# Interface edits in a nanobody designed against a cupin domain

The target is a cupin type-2 domain-containing protein from Alphaproteobacteria, possibly represented here by a single domain. Its site combines a helical segment, strands bearing aromatic and acidic side chains, and the surrounding loops.

Target sequence: MAEKPTEATGLFDTYFQLRADGAAIPMAVTPSFWAELGTEALPFAGWLVSSFDMQPGTTHWECHPKGDELVVVLSGGIEVEFEGRTLSVAAGQTGFIPRGLWHRIVTREPSRTLFLTAGEGTEHRG

Starting nanobody (VHH): QVQLVETGGGLVQPGGSLRLSCTASGFTSYIGIMTWYRQAPGKQRELVAVIINGRLAENYTDSVRGRFTISRDNTKNMVYLQMNSLKPEDTAVYYCNVNKDKSWGQGTQVTVSS

Numbering is sequential along each chain and follows no antibody scheme. All structures are modelled, and the effects of edits come from computed interface scores rather than from experiment.

Initially, the binder's Ile33, Ile52 and Lys100 gather around the target's helical Trp34, while its Tyr30 meets target His60 and His124. Binder Arg55 lies against target Phe52 and Phe115 and forms a salt bridge with Glu69. Each candidate is made from, and compared with, the best design so far, called the reference.

## 1. Gly32 to Tyr, Ile52 to Leu

Editing Gly32 to Tyr in CDR1 and Ile52 to Leu in CDR2 is predicted to improve binding greatly. Tyr32 reaches target His124, where glycine has no stable partner, and Leu52 retains the contacts with target Trp34 and Phe52. Binder Asn59 gains target Pro31, while binder Leu56 loses target Met54 and a backbone hydrogen bond to Gln55. The added ring and the reshaped aliphatic side chain may both contribute, and the candidate becomes the reference.

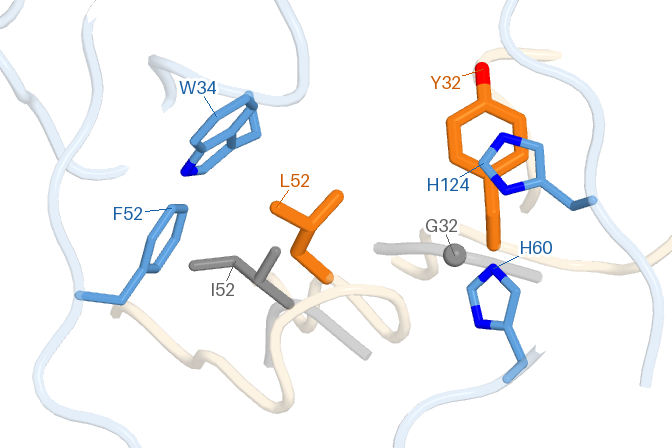
Gly32 to Tyr and Ile52 to Leu, with old side chains gray, new ones orange, and target Trp34, Phe52, His60 and His124 blue. Dashes in these pictures mark polar contacts in a single prediction; only those that persist from model to model count as bonds in the text.

## 2. Gly54 to Pro, Asn59 to Phe, Lys100 to Gly

Gly54 to Pro and Asn59 to Phe in CDR2, with Lys100 to Gly in CDR3, give a predicted loss. Pro54 meets target His60 and Glu62, and position 59 exchanges target Pro31 for Trp34 and Phe52. Removing the lysine sacrifices hydrogen bonds to the target backbone at Trp34 and Leu37, which may outweigh the new packing.

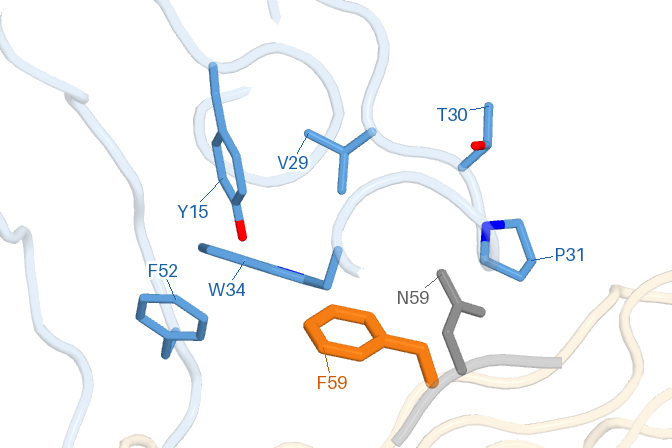
Asn59 to Phe beside target Pro31, Trp34 and Phe52.

## 3. Gly54 to Ile

With Gly54 to Ile alone, predicted binding is reduced. Glycine only grazes target Thr59, His60 and Glu62, whereas isoleucine rests against the last two. A hydrocarbon group may suit this polar patch poorly, or the loop may need glycine's backbone freedom.

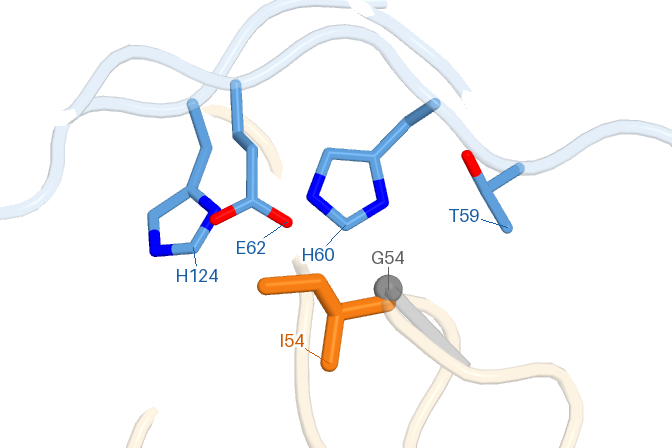
Gly54 to Ile near target Thr59, His60 and Glu62.

## 4. Asn53 to Ser, Arg55 to Ile, Leu56 to Gly

The candidate combining Asn53 to Ser, Arg55 to Ile and Leu56 to Gly in CDR2 is far inferior by the score. It cannot be placed reliably on the target, so its contacts are unknown. In the reference, Arg55 pairs with target Glu62 and Glu69, and Leu56 touches target Gly57 and Thr59. Losing the positive charge is a plausible cause, although that edit is not isolated.

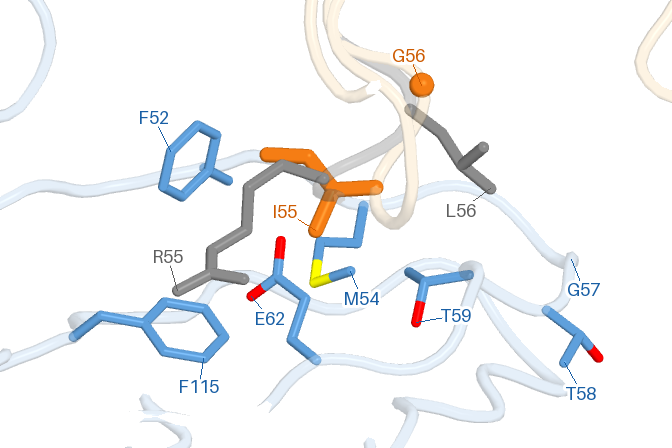
Arg55 to Ile and Leu56 to Gly, superimposed on the reference pose, with target Phe52, Thr59, Glu62 and Phe115.

## 5. Val50 to Leu, Arg55 to Trp

Val50 to Leu and Arg55 to Trp, both in CDR2, bring a large predicted loss. Again no dependable pose emerges. Val50 is peripheral in the reference, just brushing target Pro31, so suspicion falls on position 55, where tryptophan offers hydrophobic surface but cannot form salt bridges.

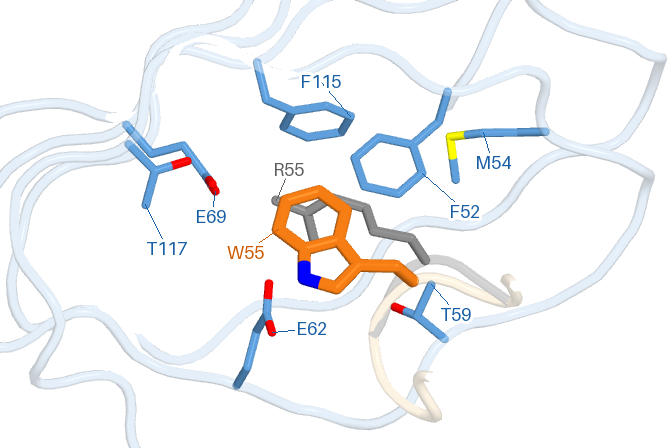
Arg55 to Trp with target Phe52, Glu62, Glu69 and Phe115.

## 6. Asn53 to Ser, Leu56 to Gly, Ala57 to Tyr

Predicted binding is improved by Asn53 to Ser, Leu56 to Gly and Ala57 to Tyr, and all three enter the reference. Ser53 hydrogen-bonds to target His60, which asparagine scarcely reaches. Tyr57 spans target Trp34 and Phe52, where alanine meets only the latter, while Gly56 gives up leucine's loop contacts. Since two of these edits also occur in candidate 4, that loss more probably stems from replacing Arg55.

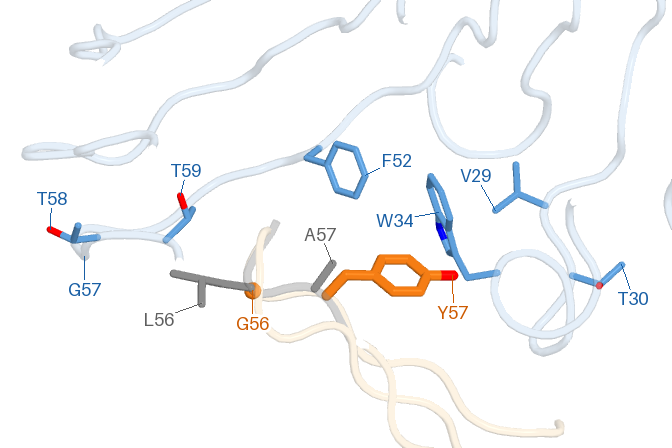
Ala57 to Tyr and Leu56 to Gly with target Trp34, Phe52, Gly57 and Thr59.

## 7. Leu52 to Gln

Leu52 to Gln is predicted to impair binding. Both side chains touch target Trp34, so the contacts alone do not explain the difference. A polar amide is probably more costly to bury against the indole ring than leucine's hydrocarbon.

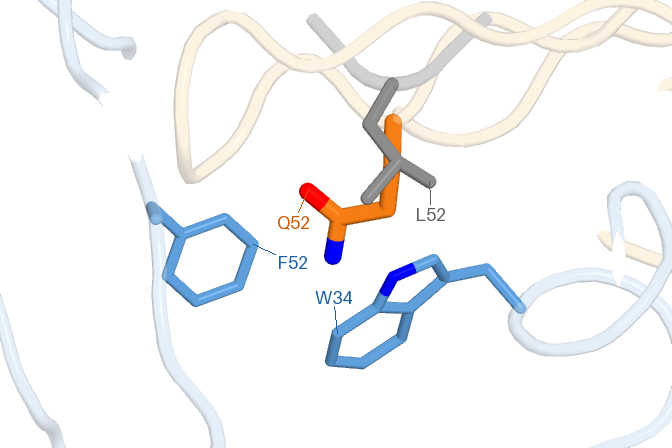
Leu52 to Gln beside target Trp34 and Phe52.

## 8. Ile33 to Val, Leu52 to Met, Arg55 to Gln

When Ile33 to Val in CDR1 accompanies Leu52 to Met and Arg55 to Gln, predicted binding is sharply reduced. Met52 still reaches target Trp34, but the shorter Val33 does not. Gln55 keeps neither arginine's packing against target Phe52, Met54 and Phe115 nor its salt bridge to Glu62, and binder Tyr57 loses target Phe52. Several edits may therefore share the cost.

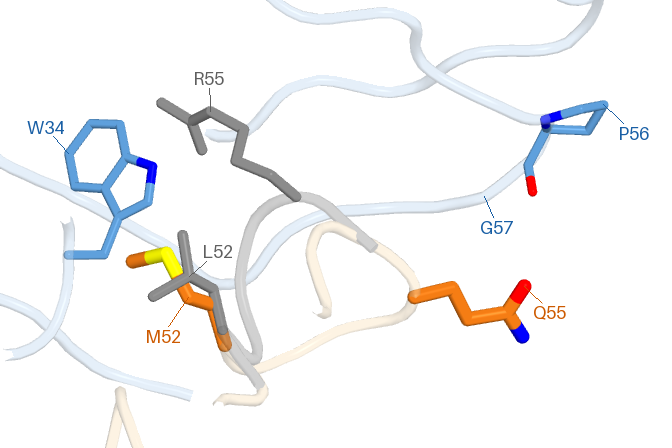
Arg55 to Gln and Leu52 to Met, with the reference binder superimposed on the new pose, near target Trp34, Pro56 and Gly57.

## 9. Thr35 to Leu, Gly54 to Leu

Thr35 to Leu in CDR1 and Gly54 to Leu yield a candidate that is inferior by the score. Both turn marginal contacts into fuller ones, Leu35 with target Ala35 and Leu54 with target Thr59, His60 and Glu62. As in candidate 3, bulk at position 54 seems unfavorable, though Leu35 may also contribute.

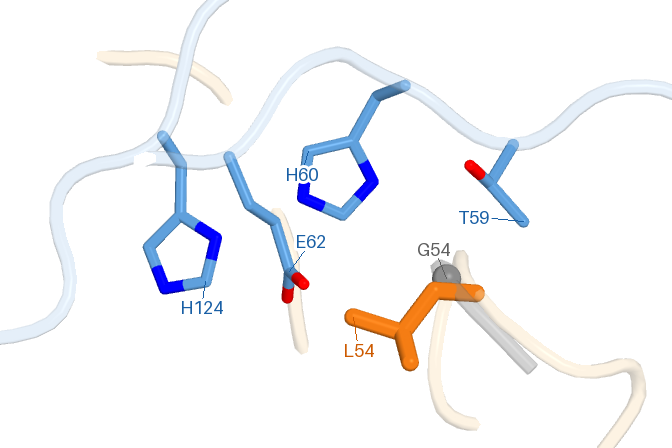
Gly54 to Leu near target Thr59, His60 and Glu62.

## 10. Tyr32 to Ile, Leu52 to Phe

Together, Tyr32 to Ile and Leu52 to Phe produce a predicted loss. Ile32 touches target His60 as well as His124, and the new phenylalanine touches target Phe52 as well as Trp34. However, binder Ile33 loses target Trp34, suggesting that the larger ring may disturb neighboring packing. The effect of removing tyrosine cannot be separated from this.

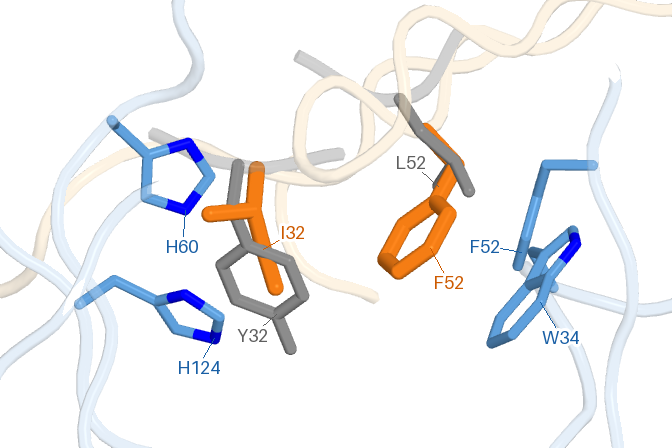
Leu52 to Phe and Tyr32 to Ile with target Trp34, Phe52, His60 and His124.

## 11. Arg55 to Pro, Tyr57 to Thr

Arg55 to Pro with Tyr57 to Thr is predicted to impair binding severely. Neither replacement maintains contact with the target, so the salt bridge to target Glu62 disappears along with both positions' packing against the aromatic patch. A new contact between binder Ile33 and target Ala35 evidently does not compensate.

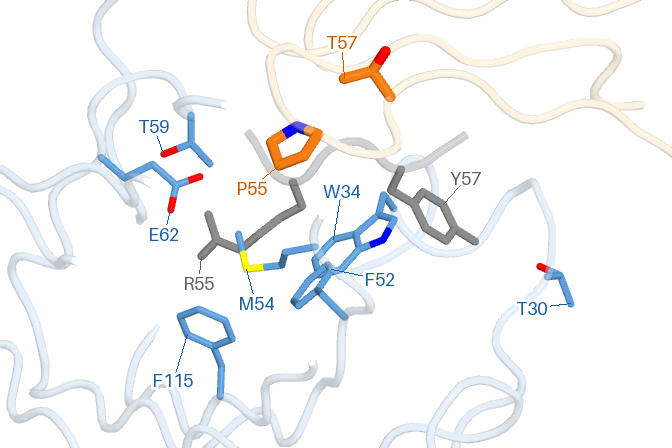
Arg55 to Pro and Tyr57 to Thr with target Trp34, Phe52, Glu62 and Phe115.

## 12. Leu52 to Glu

The single edit Leu52 to Glu causes a large predicted loss. Glutamate remains against target Trp34 but brings its negative charge close to target Glu62. Repulsion, added to the cost of burying a charge, could explain why the penalty exceeds that of neutral glutamine.

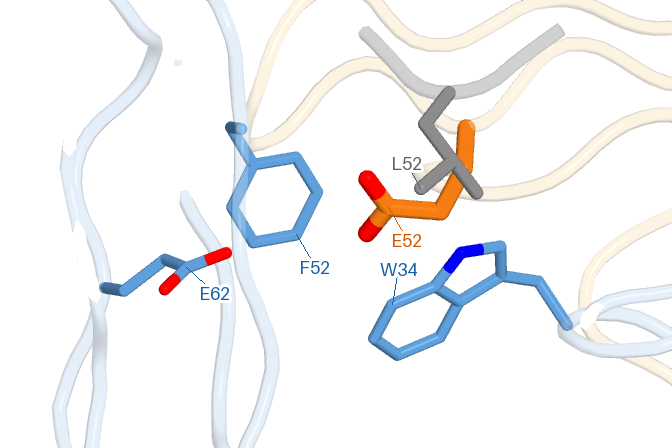
Leu52 to Glu with target Trp34, Phe52 and Glu62.

## 13. Tyr32 to Ser, Tyr57 to His

After Tyr32 to Ser and Tyr57 to His, predicted binding is reduced. Ser32 loses target His124 and merely skims Thr122, while His57 keeps target Phe52 but not Trp34. Binder Ser29 and Tyr30 gain hydrogen bonds to the target backbone at Arg125 and Trp61, respectively, although Tyr30 leaves target Arg125 and Gly126. These bonds apparently fail to replace the tyrosines' broad contact surfaces.

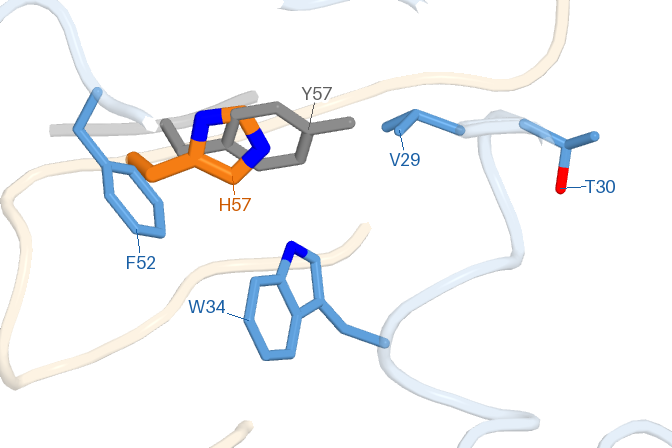
Tyr57 to His beside target Trp34 and Phe52.

## 14. Ile33 to Tyr

Ile33 to Tyr makes the candidate far inferior by the score. Tyrosine retains target Trp34 and adds both packing and a backbone hydrogen bond at target Ala35, while binder Tyr57 gains target Val29. These contacts do not account for the outcome; the ring may be too large for the space beside the helix.

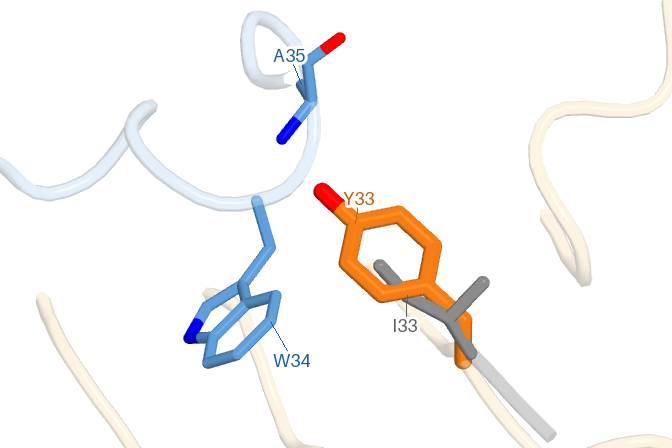
Ile33 to Tyr beside target Trp34 and Ala35.

## 15. Leu52 to Ile

Reverting Leu52 to Ile is predicted to impair binding. Contact with target Trp34 persists, but binder Arg55 loses target Phe115. Branching nearer the backbone may shift CDR2, which suggests that leucine contributes to the predicted gain in candidate 1.

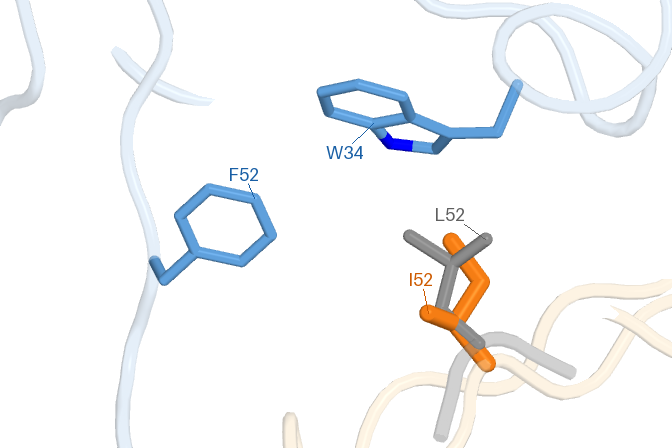
Leu52 to Ile beside target Trp34 and Phe52.

## 16. Ile33 to Leu

Ile33 to Leu gives a predicted gain and is carried into the reference. Both isomers lie against target Trp34, so no new partner explains the result. Leucine's shape may fit the indole better without adding tyrosine's bulk.

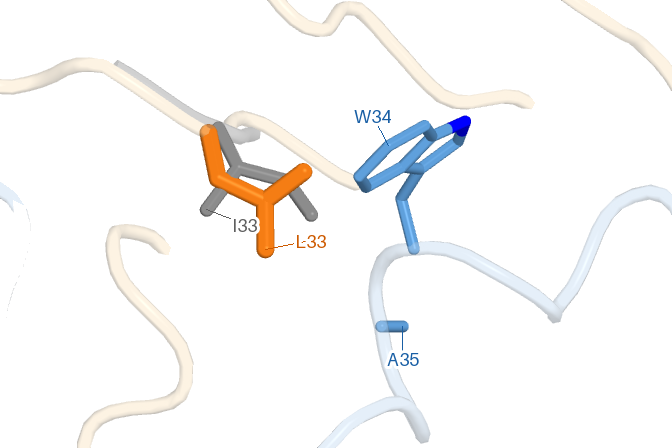
Ile33 to Leu beside target Trp34 and Ala35.

## What the target asks of a binder

Candidate 16 is the best design overall, with a confidently modelled interface and greatly improved predicted binding relative to the start. It carries Gly32 to Tyr, Ile33 to Leu, Ile52 to Leu, Asn53 to Ser, Leu56 to Gly and Ala57 to Tyr.

Final sequence: QVQLVETGGGLVQPGGSLRLSCTASGFTSYIYLMTWYRQAPGKQRELVAVILSGRGYENYTDSVRGRFTISRDNTKNMVYLQMNSLKPEDTAVYYCNVNKDKSWGQGTQVTVSS

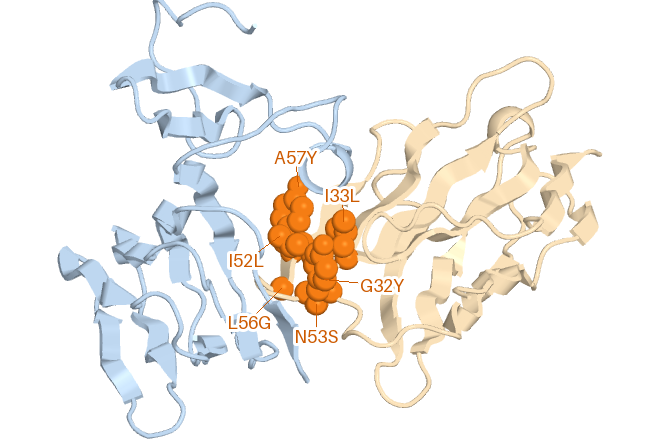
The final complex, with the target pale blue, the binder pale orange and side chains differing from the start as orange spheres.

The predictions favor covering target Trp34 and Phe52 with leucines at binder positions 33 and 52 and tyrosine at 57. They also favor arginine at 55, whose long side chain lies against target Phe52 and Phe115 while its charge pairs with Glu62 and Glu69. Every candidate lacking it shows a large predicted loss, though always alongside other edits.

Around this core, binder Tyr30 and Tyr32 meet target His124, binder Ser53 hydrogen-bonds to target His60, and binder Lys100 bonds to the target backbone at Trp34 and Leu37. Single edits support the two leucines, whereas Tyr32, Ser53, Gly56 and Tyr57 are supported only in combinations.

The predictions disfavor polar and especially acidic side chains at binder position 52, a bulky ring at 33, and hydrophobic replacements for Gly54. At this site, they appear to reward matching shape and charge more than additional contact.